# Mutating a nanobody against a DUF3788 family protein

The target is a DUF3788 family protein from Rhodospirillales.

Target sequence: MALFSSADDKNESAAAPVDPAWVRSAKGHFNRLIYLEPDEIGLSGQGGVYVIWHKGVRPQWLYAGSTGDLGRTLVQALDNEDIYSYEPRGGLWCTWSFIRPEYRDGAVLYLRRLLKTVIPPHPGDEIDENKVQPVPVLPPG

Starting nanobody, numbered sequentially along the chain: DVQLQASGGGSVQAGGSLRLSCVASQNISNFIVTGWYRQVPGSQRERVALIVKKTIDYAGSVEGRFTISRDNAKNSIYLQMNNLKPEDSAVYYCRAMSNGVYWGQGTQVTVSS

All structures here come from modelling, and every binding effect is predicted from those modelled interfaces rather than measured.

## Gly100 to Phe

The Gly100 to Phe variant is predicted to bind less tightly than the starting nanobody, our baseline. This CDR3 glycine only grazes the target's Val75, and with phenylalanine no reliable binding arrangement emerges. The loop may need glycine's flexibility or small size.

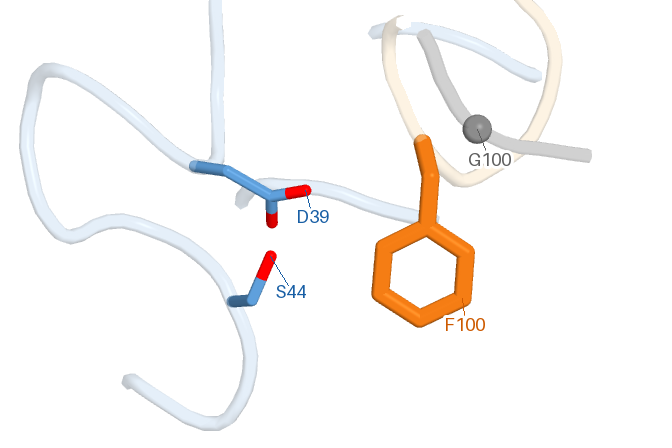
Gly100 to Phe near target Asp39 and Ser44, with the old side chain gray, the new one orange and target residues blue. These views use one predicted model apiece and draw its polar contacts as dashes; the text follows the consensus of the predictions, so the two can differ.

## Lys53 to Arg

Relative to the baseline, the Lys53 to Arg variant is predicted to bind worse. The CDR2 lysine forms salt bridges with the target's Asp79 and Glu81, hydrogen bonds to its Leu78 backbone and rests against its Tyr84. Arginine keeps the charge but yields no dependable complex, suggesting that shape matters too.

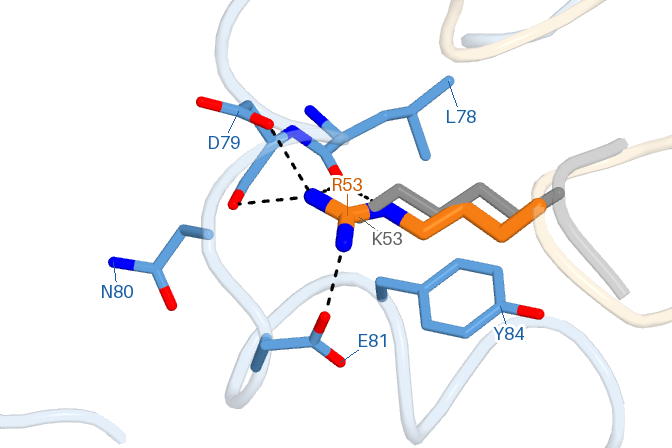
Lys53 to Arg with target Leu78, Asp79, Glu81 and Tyr84.

## Thr55 to Ser

Checked in silico, Thr55 to Ser looks like a wash. This CDR2 threonine just brushes the target's Tyr84, while serine makes no consistent contact. The binder's Lys53 also loses its hydrogen bond to the target's Leu78 backbone, apparently at little cost. Threonine stays.

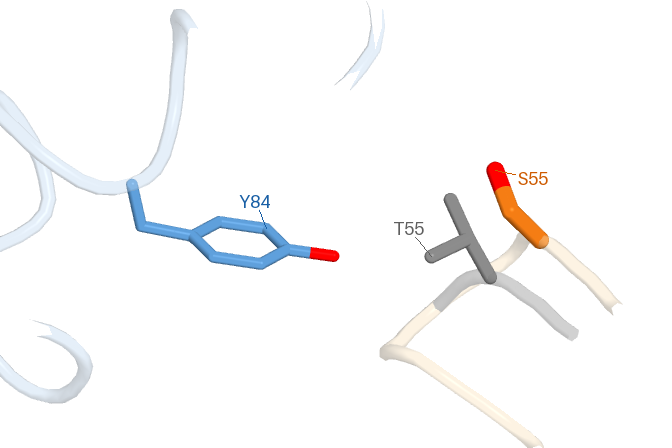
Thr55 to Ser beside target Tyr84.

## Arg95 to Phe

Our calculations indicate that Arg95 to Phe strongly disfavors complex formation. The CDR3 arginine hydrogen bonds to the backbone of the target's Ile34 and Leu36. A phenyl ring cannot donate those bonds, which may be why the model finds no convincing placement.

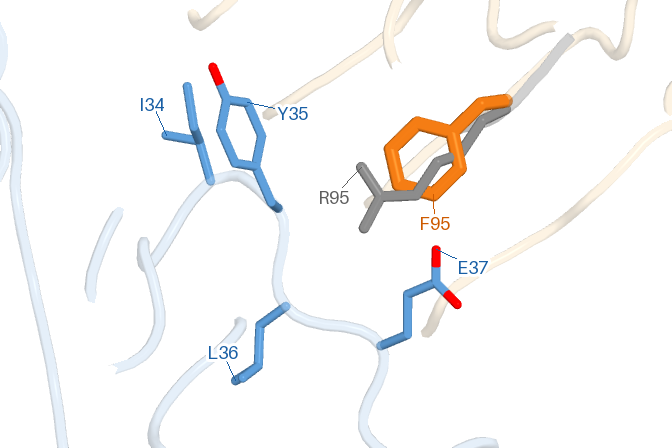
Arg95 to Phe, laid onto the baseline pose, with target Ile34 through Glu37.

## Val52 to Leu

By the model's reckoning, the Val52 to Leu variant is a much stronger binder than the baseline. In CDR2, valine touches the target's Ile34 and Tyr84, with a backbone hydrogen bond to the latter. Leucine instead lies against Leu78, Tyr84 and Glu87.

Nearby, the binder's Ile32 gains contact with target Val75 and Gln76, and its Leu50 with target Ile34. The longer hydrophobic side chain seems to improve packing enough to outweigh Lys53 losing its bonds to the target's Leu78 and Glu81. This design becomes the baseline.

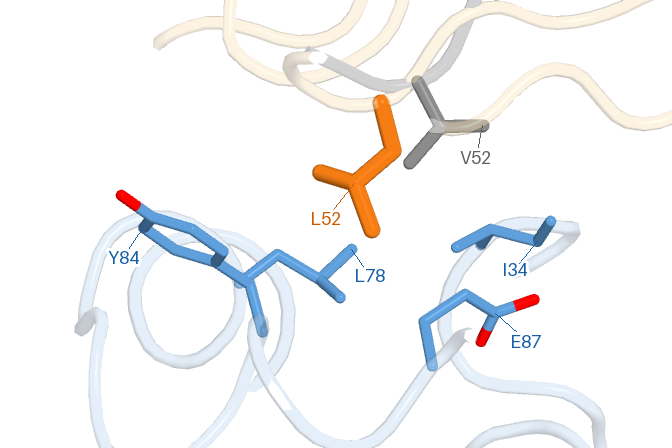
Val52 to Leu among target Ile34, Leu78, Tyr84 and Glu87.

## Ile32 to Leu

With Ile32 to Leu, engagement with the target is expected to intensify. This CDR1 residue keeps its contacts with the target's helical Val75, Leu78 and Asp79 but leaves Gln76, as does the backbone hydrogen bond from binder Ser98. The binder's Asp57 gains a salt bridge with target Arg32. Leucine's different branching may seat the nanobody better, allowing that pairing. The baseline now carries Leu32 and Leu52.

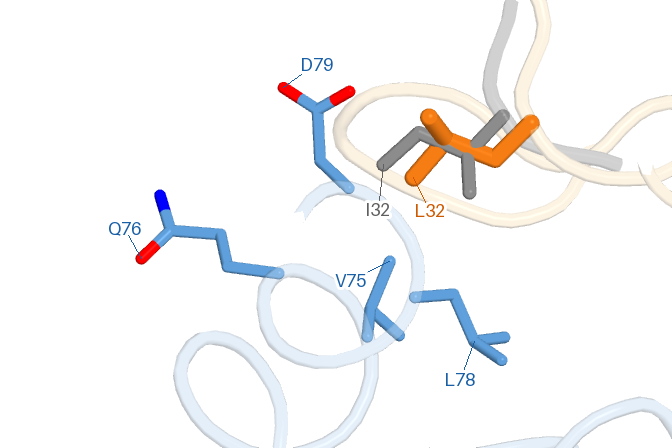
Ile32 to Leu against target Val75, Gln76, Leu78 and Asp79.

## Leu52 to Val

The Leu52 to Val variant is predicted to bind far less tightly than the baseline. Leucine now touches the target's Ile34, Leu78 and Glu87, whereas valine returns to Ile34 and Tyr84. Earlier hydrogen bonds to target Tyr84 and Leu78 reappear, but the binder's Thr55 leaves target Glu87 and Pro88, and the Asp57 salt bridge breaks. Leucine's reach appears to support the surrounding interface, so it stays.

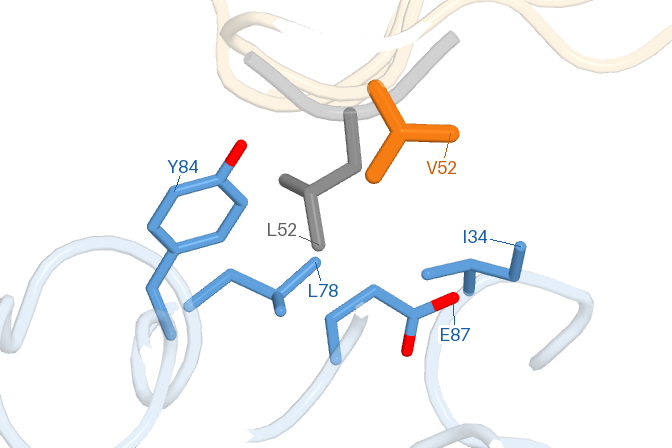
Leu52 to Val among target Ile34, Leu78, Tyr84 and Glu87.

## Asp57 to Phe

Relative to the baseline, the Asp57 to Phe variant is expected to bind much worse. The CDR2 aspartate pairs with the target's Arg32, hydrogen bonds to its Tyr35 and nestles against Ile34 and Tyr35. Phenylalanine can supply neither polar interaction, a plausible reason why no trustworthy complex appears.

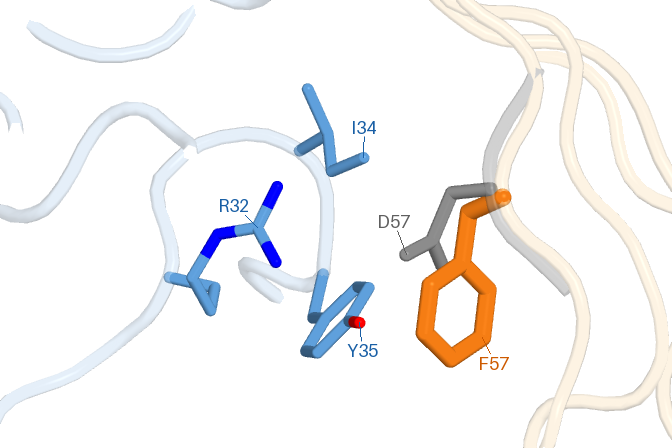
Asp57 to Phe, laid onto the baseline pose, with target Arg32, Ile34 and Tyr35.

## Leu52 to Asn

In silico, Leu52 to Asn looks like a major downgrade. Asparagine gives up leucine's contacts with the target's Ile34, Leu78 and Glu87 and only skims Tyr84. The nanobody shifts, losing the Asp57 salt bridge and contacts made by its Val33 and Lys53. Taken with valine, this suggests the position needs both length and hydrophobicity.

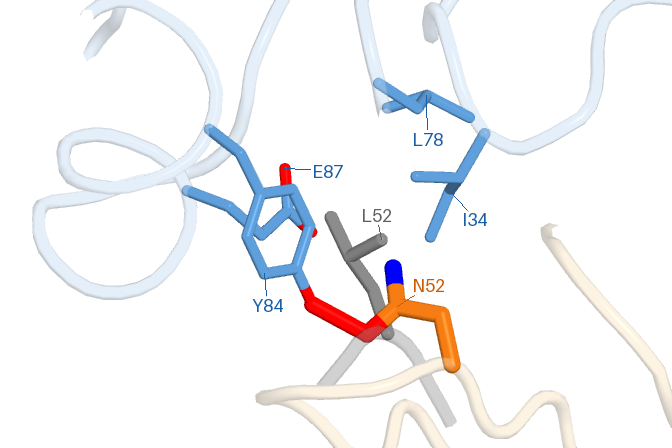
Leu52 to Asn among target Ile34, Leu78, Tyr84 and Glu87.

## Lys53 to Asn

Our calculations indicate that Lys53 to Asn heavily disfavors binding. In this baseline, lysine simply leans on the target's Tyr84, yet asparagine leaves the complex poorly defined. Lysine's slender chain may suit the ring, although that contact hardly explains so large an effect.

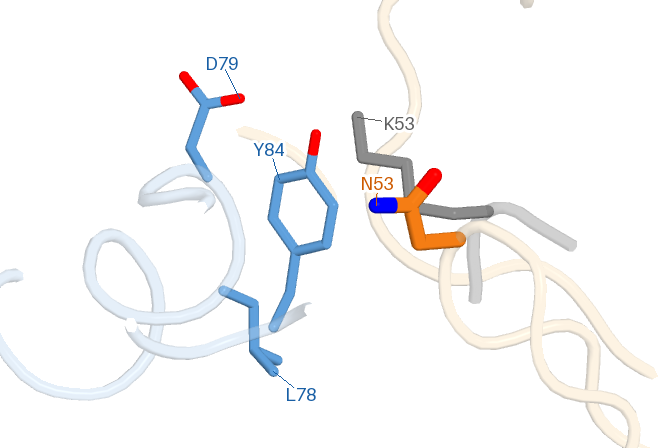
Lys53 to Asn, laid onto the baseline pose, with target Leu78, Asp79 and Tyr84.

## Arg95 to Val

By the model's reckoning, Arg95 to Val makes a far weaker binder. Arginine now hydrogen bonds to the target backbone at Ile34, Tyr35 and Leu36 and forms a salt bridge with Glu37. Valine lacks the reach, donors and charge for this role, and its placement is uncertain.

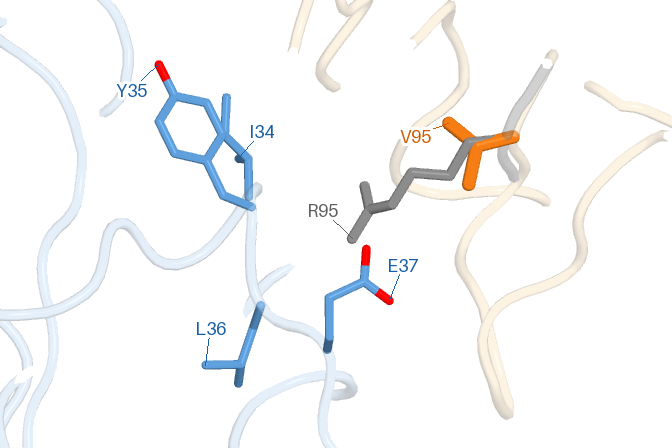
Arg95 to Val, laid onto the baseline pose, with target Ile34 through Glu37.

## Thr55 to Lys

With Thr55 to Lys, predicted engagement fades sharply. Threonine now sits against the target's Glu87 and Pro88. Despite that nearby negative charge, lysine gives no credible arrangement. Since serine was tolerated in the starting design, the site may prefer a small side chain.

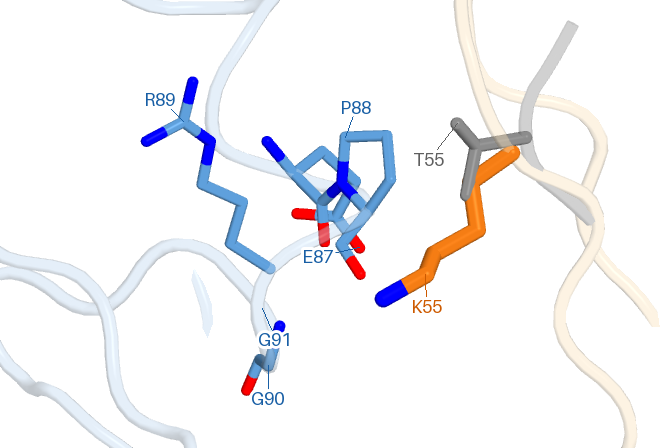
Thr55 to Lys, laid onto the baseline pose, with target Glu87 through Gly91.

## Arg95 to Trp

The Arg95 to Trp variant is predicted to bind far less tightly than the baseline, and the model cannot place it reliably. Tryptophan has a hydrogen bond donor, but its rigid, neutral ring probably cannot reproduce arginine's hold on the target backbone and Glu37.

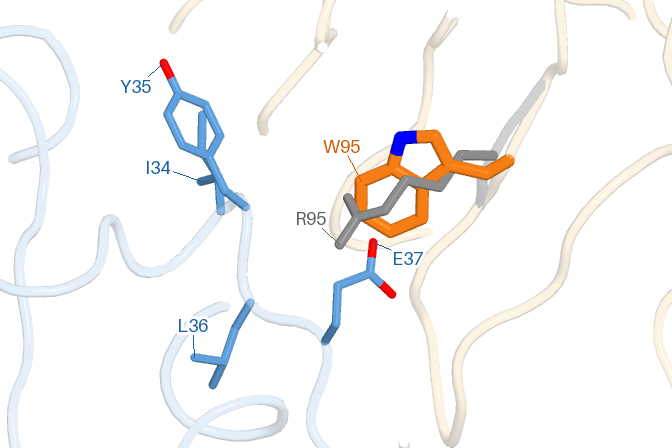
Arg95 to Trp, laid onto the baseline pose, with target Ile34 through Glu37.

## Asp57 to Ile

Relative to the baseline, the Asp57 to Ile variant is predicted to bind much worse, with no well-defined complex. Isoleucine is smaller than phenylalanine but equally unable to bond with the target's Arg32 and Tyr35. Lost polar chemistry is therefore a likelier shared cause than bulk alone.

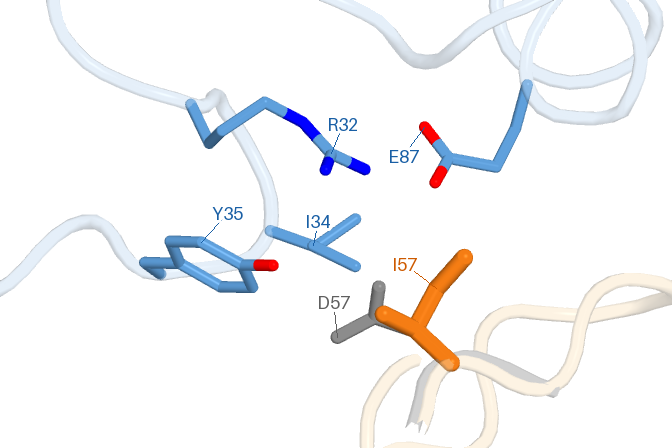
Asp57 to Ile, laid onto the baseline pose, with target Arg32, Ile34, Tyr35 and Glu87.

## Lys53 to Arg, with Leu32 and Leu52

Checked in silico on this baseline, Lys53 to Arg looks like a steep downgrade. The nanobody moves, and arginine meets the target's Glu37 instead of Tyr84. The binder's Leu32, Leu52 and Thr55 lose contact with target Val75, Ile34 and Glu87, respectively. Again, keeping the charge seems insufficient.

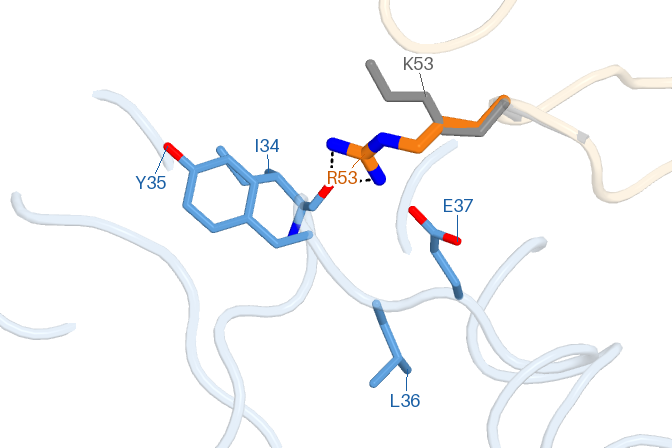
Lys53 to Arg, with the old binder laid onto the new pose, near target Ile34 through Glu37.

## Arg95 to Leu

Our calculations indicate that Arg95 to Leu strongly disfavors complex formation. Leucine cannot bond to the target's backbone or Glu37, and no dependable arrangement results. Hydrophobic replacements of very different sizes fare alike here, pointing to arginine's polar tip as the important feature.

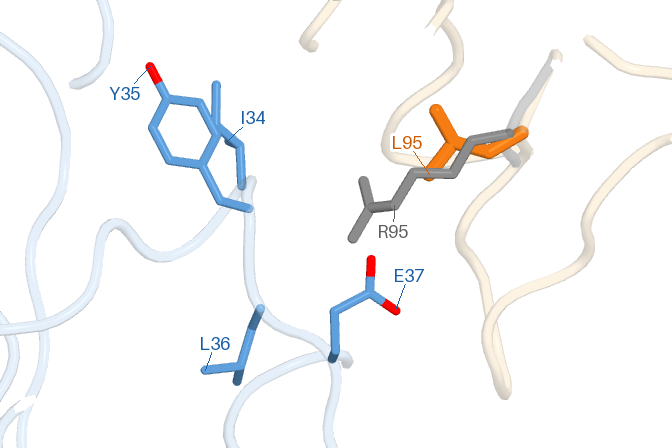
Arg95 to Leu, laid onto the baseline pose, with target Ile34 through Glu37.

## Val101 to Asn

By the model's reckoning, the Val101 to Asn variant is a much weaker binder. The CDR3 valine rests against the target's Glu37, while asparagine leaves the binding mode unresolved. Valine may help shape the loop, but the contacts do not establish the cause.

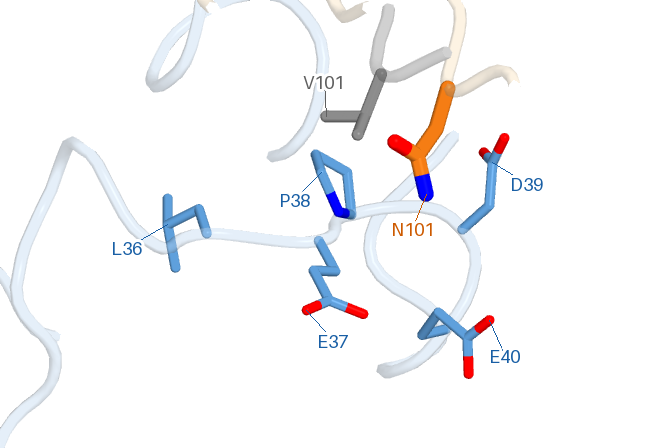
Val101 to Asn beside target Leu36 through Glu40.

## Leu50 to Ser

With Leu50 to Ser, engagement is expected to drop steeply. This CDR2 leucine covers the target's Ile34 and Tyr35. Small, polar serine presumably leaves that hydrophobic surface poorly covered, and the model settles on no clear placement.

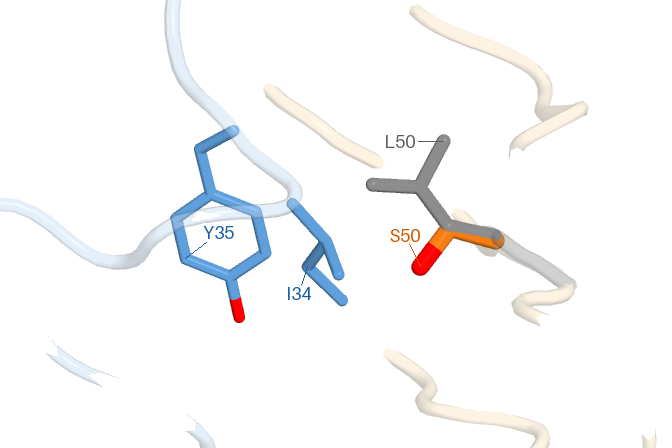
Leu50 to Ser, laid onto the baseline pose, with target Ile34 and Tyr35.

## What the predictions favor

The best design carries Val52 to Leu and Ile32 to Leu. It is predicted to bind far better than the starting nanobody, with moderate confidence in the modelled interface.

Final sequence: DVQLQASGGGSVQAGGSLRLSCVASQNISNFLVTGWYRQVPGSQRERVALILKKTIDYAGSVEGRFTISRDNAKNSIYLQMNNLKPEDSAVYYCRAMSNGVYWGQGTQVTVSS

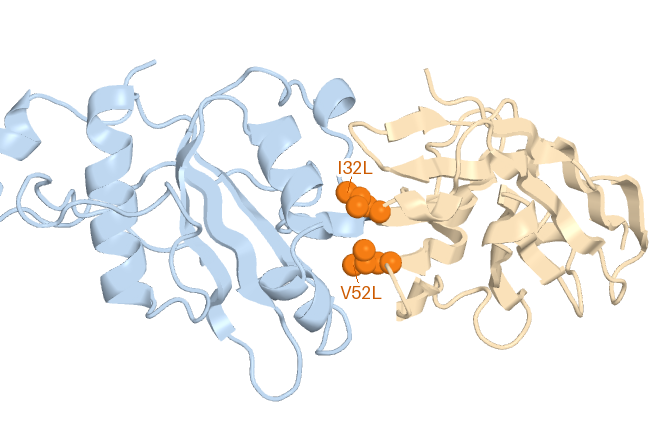
The final complex, with the target pale blue, the binder pale orange and the side chains that differ from the start as orange spheres.

The predictions favor hydrophobic cover over the target's Ile34, Tyr35, Val75 and Leu78. Leucines at binder positions 32, 50 and 52 provide it, helped by Val33 and Met97, which were not varied. Position 52 appears to need leucine's reach.

Charged anchors flank this patch. The binder's Arg95 holds the target backbone from Ile34 to Leu36 and pairs with Glu37, while its Asp57 engages target Arg32 and Tyr35. Framework Arg47, also not varied, hydrogen bonds to that tyrosine too.

At the edges, the models prefer lysine at binder position 53, a small residue at 55, glycine at 100 and valine at 101. They argue against hydrophobic replacements at 57 and 95, small polar ones at 50 and 52, and assuming that arginine can stand in for lysine.